A nanobody against 4a-hydroxytetrahydrobiopterin dehydratase, swap by swap

The target, 4a-hydroxytetrahydrobiopterin dehydratase from Chloroflexota: MEELANQKCVACDRGAPKADDGLIHQFLQTSDDWDLVKEDDIPKLMRIYKFNNFKSALEFSNLIGDMAEEEGHHPLIITEWGKVTIKWWTHKIKNLHLNDLIAAAKTENLYINVSQ

The starting binder, a nanobody (VHH) of 125 residues: QVQLVESGGGVVQPGRSLRLSCAASGSIDKVLFMGWYRQAPGKQRELVASINIEDGSINYADSVKGRFTISRDNSKNTMYLQMNSLKPEDTAVYYCYALMERRISPSVEIFYLYWGQGTQVTVSS

A model of the two together, with the target as the first chain:
């Protein structure tokens, strides 16, 4: 988790390799709150974050948005009253890329920092 | 409910071999990967070896390549880890794991990791 969060996302083209399966499984092993899902045959890393109101949820969503802009890699963010759902995957390859693991780890660190 | 049962752990001298077994039972979910993690005292669990059940491809951690061999029985959900040329740094609790797929709608699947209880491997003189 920490080692991934210290890395930078890289440019990804349509020929980029999918994320290593061992690294995906290691990420899931160290992060009980993240799920691996497949939607319409596209693997995605997903987590649901809970908050006390809409304002806090929106503020967290904006923090994720700022990080996504800095990294050049972008998630699906669903913001609801008291809840933010985050999904990371790489659209160009319709799969998980190392960037998605990096971004998920950075998302987790943002949450830890605002919940302290 | 899935059960993973490990066997074969023990105490051996450096340079010796052990063979671990892991049997999976009870699940109606599709098994996608099976493999082994290990955890030394005070360290995080780390991947040792895994098999992709669909295509048979195998992945090893660099620290065990050439010494450990993962395999499975074609007719069973049973998996083995042959550990040759054991070193003191291989001392750890070894956990069998399985990645399962569950279909929750026509277009959505969720993946789950399941763990065995662990078996101790100790390499010492």

The target site combined a helical face (D21, G22, H25, Q26 and Q29) with a strand running from D35 to E39, flanked by loop residues D20 and D40. Numbering here is sequential along each chain and follows no antibody scheme. All structures and outcomes came from computer prediction, and none was measured in an experiment.

The nanobody's third binding loop, CDR3, lay along the strand, where binder S107, E109 and F111 paired backbone to backbone with target D40, K38 and L36, respectively. At the helix, binder F33, Y97 and L99 gathered around target H25, and binder L113 rested on target L28. From the nanobody framework, Y37 met target Q26, while R45 and W115 lay against target Q29. Each round was compared with the parent sequence, meaning the best design up to that point.

Round 1 tried N59→S in CDR2, and predicted affinity was essentially unchanged. The asparagine had only grazed target D20 and G22, and the shorter serine made no lasting contact, so there seemed to be little to lose. The swap was not kept.

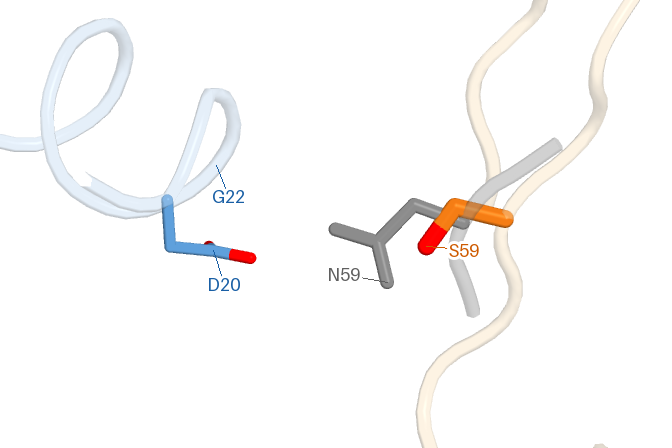
N59→S is shown near target D20 and G22, with the old side chain gray, the new one orange and target residues blue. In every panel, a dashed line is a polar contact in that particular model; the description keeps to bonds found in a majority of the models.

Round 2 made F111→D in CDR3, and the modelled interaction got far weaker. Besides pairing with the strand, the phenylalanine had packed against target L36, V37 and K38. The variant could not be placed reliably and was dropped. Aspartate has the same backbone groups, so the likely trouble was its side chain, which removed a broad nonpolar surface and brought negative charge to an already acidic site.

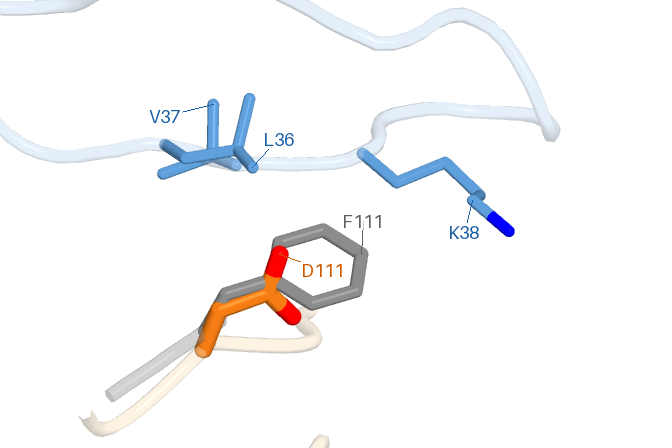
F111→D is shown with target L36, V37 and K38, the variant overlaid on the parent's pose.

In round 3, L113→Y in CDR3 was predicted to destabilize the complex greatly. Leucine had made a hydrophobic contact with target L28, whereas the tyrosine variant found no convincing position on the target. A rigid, bulky ring may have fitted poorly against the helix. Leucine stayed.

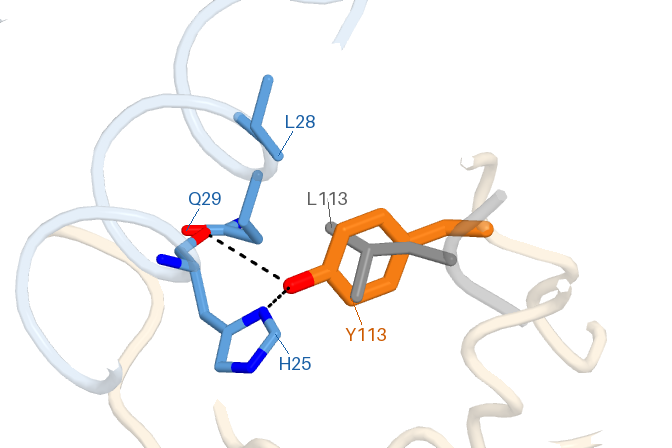
L113→Y is shown beside target H25, L28 and Q29.

Round 4 introduced Y97→R at the base of CDR3, and predicted affinity fell steeply. The tyrosine had hydrogen-bonded to target H25. With arginine, the binding arrangement was too uncertain to read, but a flexible, charged chain was plausibly a poor substitute for a ring holding its hydroxyl beside the histidine. The parent sequence stood.

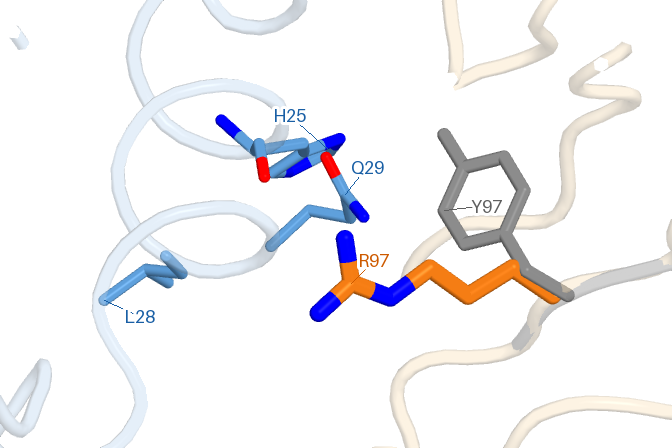
Y97→R is shown with target H25, L28 and Q29, the variant superimposed on the parent's pose.

Round 5 combined F33→R/N59→K/Y97→H/L99→T, and the result was expected to be a much weaker binder. In the parent sequence, F33 of CDR1 had covered target D21 and H25, Y97 and L99 had also engaged that histidine, and N59 had sat at the margin. No dependable pose emerged, and the set was discarded. Disrupting the surroundings of target H25 was a likely cause, though no single swap could be blamed.

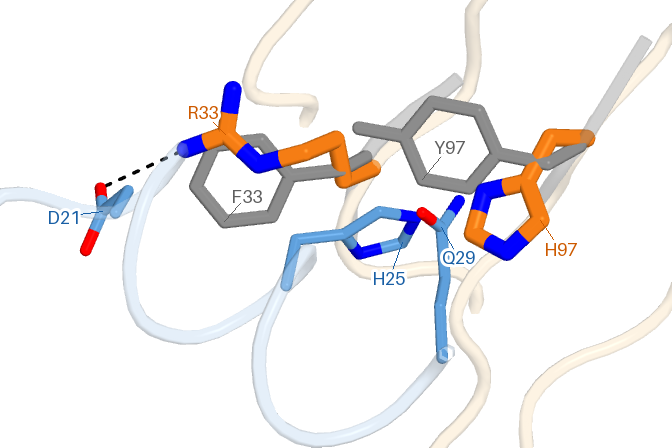
F33→R and Y97→H are shown with target D21, H25 and Q29.

With N59→H in round 6, the modelled interaction got weaker. Histidine gave up the asparagine's faint touch on target D20 and G22. Farther away, binder Y37 lost its hydrogen bond to the backbone of target Q26, and binder R45 came off target Q29. Those distant losses suggested that the nanobody had shifted on the helix. The swap was rejected.

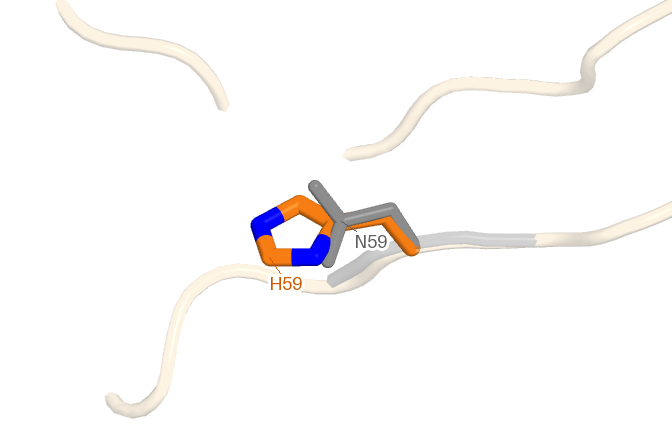
N59→H is shown with the old binder overlaid on the new pose and no target residue near enough to draw.

Round 7 made I110→K in CDR3, and predicted affinity rose. Isoleucine had only brushed target L36 and V37, but lysine lay against target D35 and V37 and formed a salt bridge with D35. It probably suited this spot because its hydrocarbon stem could pack while its charged tip reached the acid. Elsewhere, binder E101 gained a salt bridge to target K38, and binder Y37 lost its bond to the backbone of target Q26. This variant became the parent sequence.

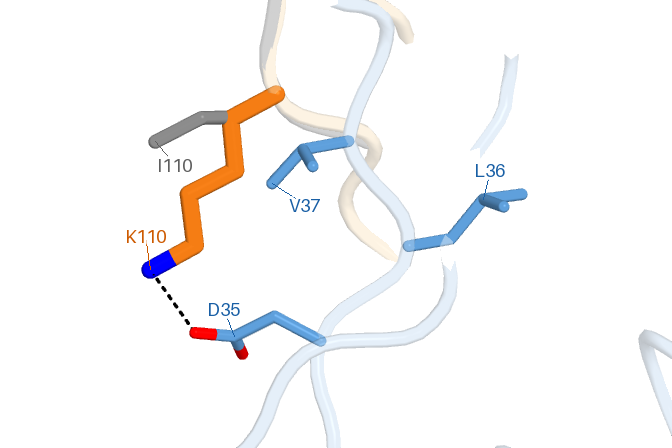
I110→K is shown with target D35, L36 and V37.

In round 8, the CDR3 swaps M100→V/E109→Y/F111→Y/L113→M were together predicted to stabilize the complex. Binder Y109 kept the backbone pairing and packing with target K38 while removing a negative charge that had sat near target D41. Binder Y111 preserved the phenylalanine's contacts with target L36, V37 and K38. Binder L113 by then touched target L28 and Q29, and the flexible methionine reached H25 as well. Position 100 had no persistent target contact either way, and binder Y37 regained its bond to the backbone of target Q26.

Less charge repulsion and a closer fit to the helix were both reasonable explanations, but their effects could not be separated. All four swaps were carried forward.

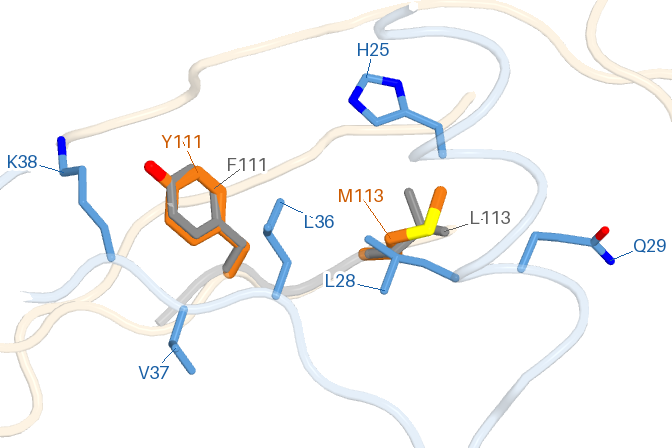
F111→Y and L113→M are shown with target H25, L28, Q29, L36, V37 and K38.

Round 9 brought I28→T/E54→D/R102→V/M113→R, a set expected to reduce affinity. Binder positions 28, 54 and 102 made no regular contact before or after. Binder R113 traded methionine's packing for hydrogen bonds to the backbone of target L28, S31, D32 and W34, packing against L28 and D32, and a salt bridge with D35. Binder Y37, N52 and S107 also gained contacts. However, binder F33 left target D21, and binder Y37 and R45 lost their bonds to target Q26.

New polar contacts do not always repay the cost of stripping water from a charged group. That may have applied here, although the other swaps could also have contributed. None was kept.

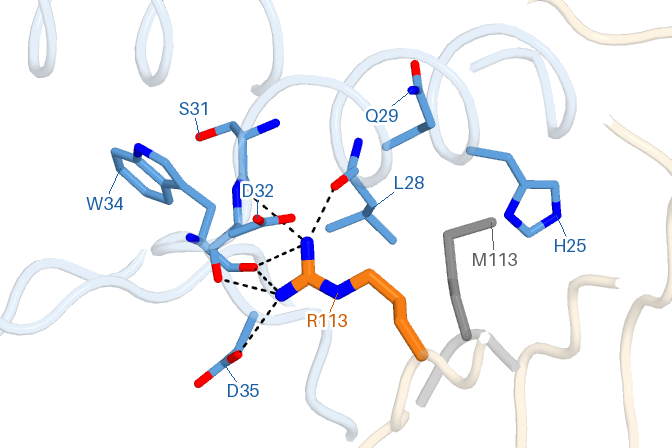
M113→R is shown among target H25, L28, Q29, S31, D32, W34 and D35.

Round 10 tested N59→H/L99→I/E101→I/Y109→R, and predicted affinity fell. Binder I101 offered target K38 only packing in place of a salt bridge, while R109 kept the backbone bond to that lysine but no longer packed against it. Binder I99 still touched target H25, H59 held no contact, and Y37 gained contacts with target H25 and Q29. Poorer partners for target K38 may have mattered, as may H59, which had been unfavorable alone. The parent sequence was retained.

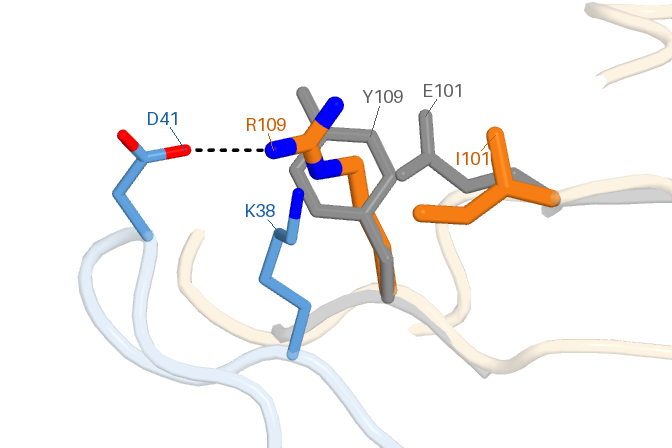
Y109→R and E101→I are shown with target K38 and D41.

In round 11, S107→G in CDR3 left the modelled interaction about as strong as before. The hydrogen bond to target D40 ran between backbones and survived the loss of the side chain, which probably explained the tolerance. Binder Y37 again picked up contacts with target H25 and Q29, without evident benefit. Serine stayed.

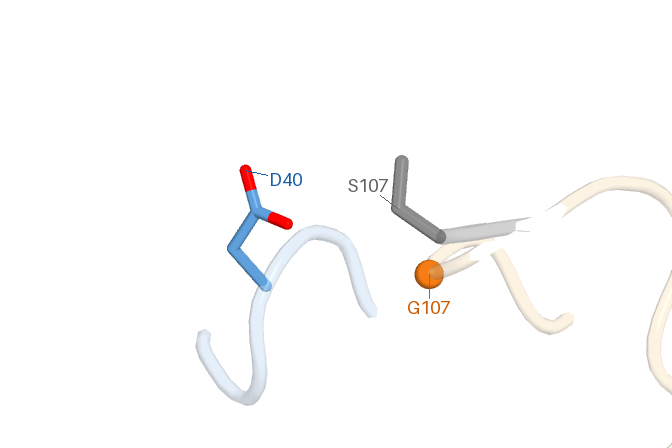
S107→G is shown beside target D40.

Round 12 applied N59→S to the current parent sequence, and predicted affinity held level. The glancing contact with target D20 and G22 disappeared, and binder Y37 settled against target Q29. The swap was not adopted.

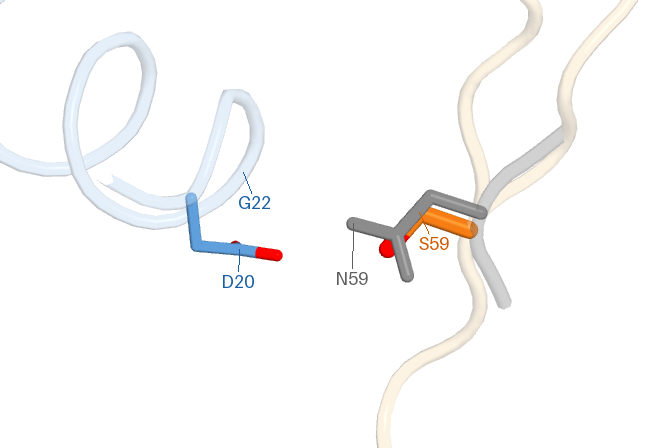
N59→S is shown near target D20 and G22.

Round 13 made L32→A in CDR1, which was expected to enhance affinity. Neither residue was in stable contact with the target, so the contacts did not explain the result. One possibility was that the smaller side chain changed how the loop presented its neighbor, binder F33. Alanine entered the parent sequence.

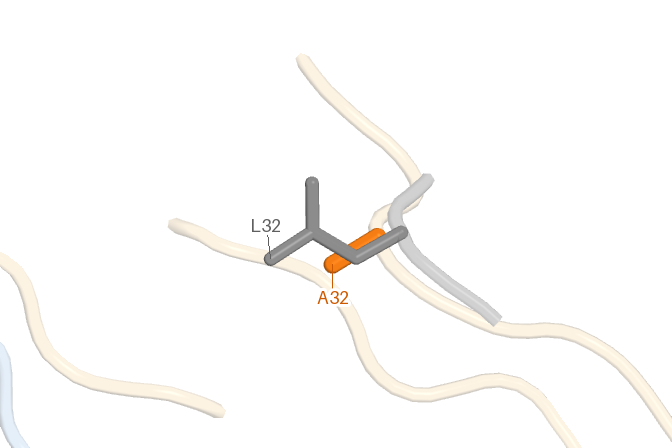
L32→A is shown with no target residue close enough to draw.

In round 14, F33→R was predicted to destabilize the complex severely. Phenylalanine had lain against target D21 and H25, and arginine replaced that packing with a salt bridge to D21. Binder M113 also lost touch with target Q29, while binder Y111 gained a hydrogen bond to target K38. Even beside an acidic residue, the ring's packing appeared to be worth much more than a matching charge. Phenylalanine was kept.

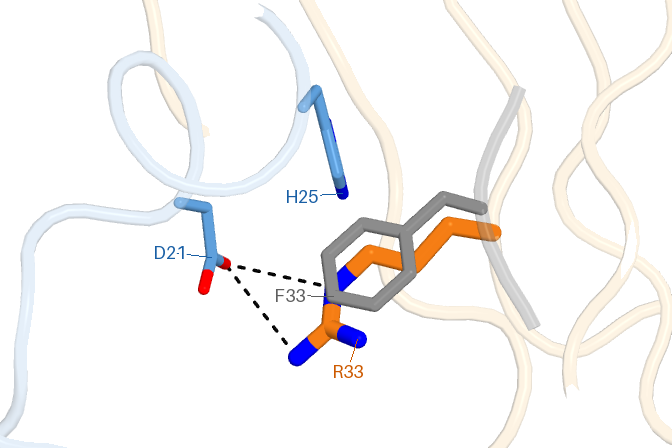
F33→R is shown with target D21 and H25.

Round 15 returned to N59→S, and the modelled interaction got stronger. In this parent sequence the asparagine already hydrogen-bonded to target D20, and serine did the same. Binder Y37 gained a bond to the backbone of target H25 and packing against Q29, and binder L47 gained a backbone hydrogen bond to target Q26, while binder M113 came away from target H25.

Holding target D20 with a shorter side chain may have let the framework sit better on the helix. The same swap had been neutral in round 12, when the parent sequence differed only at position 32, so its benefit apparently depended on L32→A. Serine was carried forward.

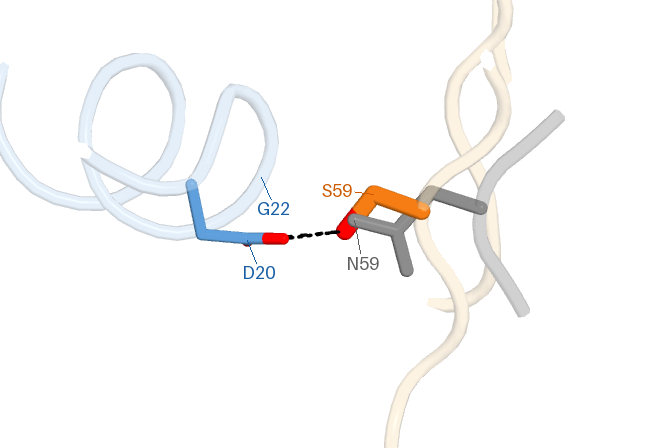
N59→S is shown alongside target D20 and G22.

Round 16 tried I53→L in CDR2, with no appreciable change in predicted affinity. Neither of these similar hydrophobic residues engaged the target consistently, and isoleucine remained.

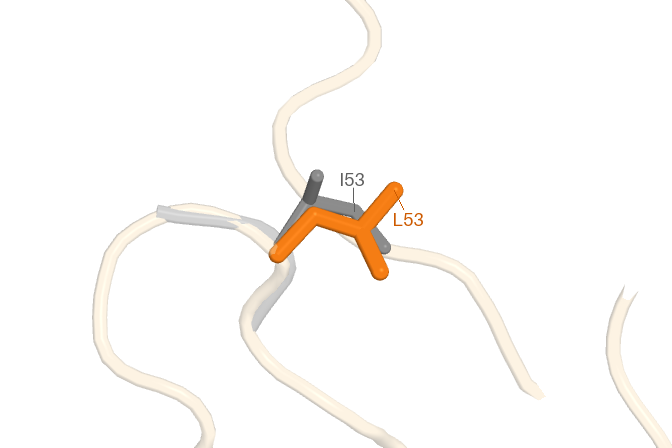
I53→L is shown with no target residue within drawing range.

In round 17, R102→V in CDR3 was expected to leave affinity much the same. Neither side chain had a settled partner on the target, which may be why losing the charge mattered so little. The swap was left out.

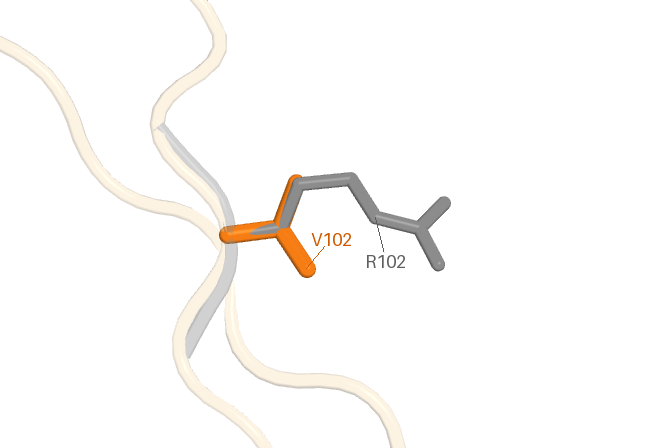
R102→V is shown without target residues, none being close enough.

The best design overall came from round 15. It carried L32→A/N59→S/M100→V/E109→Y/I110→K/F111→Y/L113→M, had a confidently predicted interface, and was expected to be a far stronger binder than the starting nanobody.

Its sequence: QVQLVESGGGVVQPGRSLRLSCAASGSIDKVAFMGWYRQAPGKQRELVASINIEDGSISYADSVKGRFTISRDNSKNTMYLQMNSLKPEDTAVYYCYALVERRISPSVYKYYMYWGQGTQVTVSS

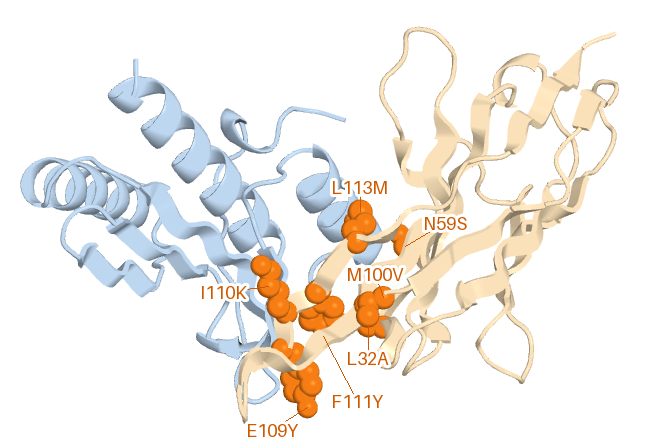
The whole final complex is shown with the target pale blue, the binder pale orange and the side chains that differ from the start as orange spheres.

Taken together, the predictions favored a binder that held both the strand and the helix. Along the strand, binder positions 107, 109 and 111 supplied backbone pairing. Position 107 tolerated glycine, whereas 111 did well with an aromatic ring over target L36, V37 and K38. The favored charges complemented their neighbors, with binder K110 facing target D35, binder E101 facing target K38, and an uncharged tyrosine replacing the acid near target D41. Of those three, only K110 was tested alone.

At the helix, the predictions favored surrounding target H25 with aromatic F33 and Y97 and aliphatic L99 from the binder, with leucine or methionine at binder position 113 against target L28. Framework residues Y37, R45, L47 and W115 completed that face. A small residue at binder position 32 helped, and in its presence so did serine at 59, bonded to target D20.

The binder substitutions to avoid, on these predictions, were arginine at 33 or 97, aspartate at 111, tyrosine at 113 and histidine at 59. Arginine at 109 or 113 was also suspect, though seen only alongside other swaps. On this acidic site, positive charge was favored where it added a salt bridge at a lightly engaged position, and disfavored where it displaced established packing.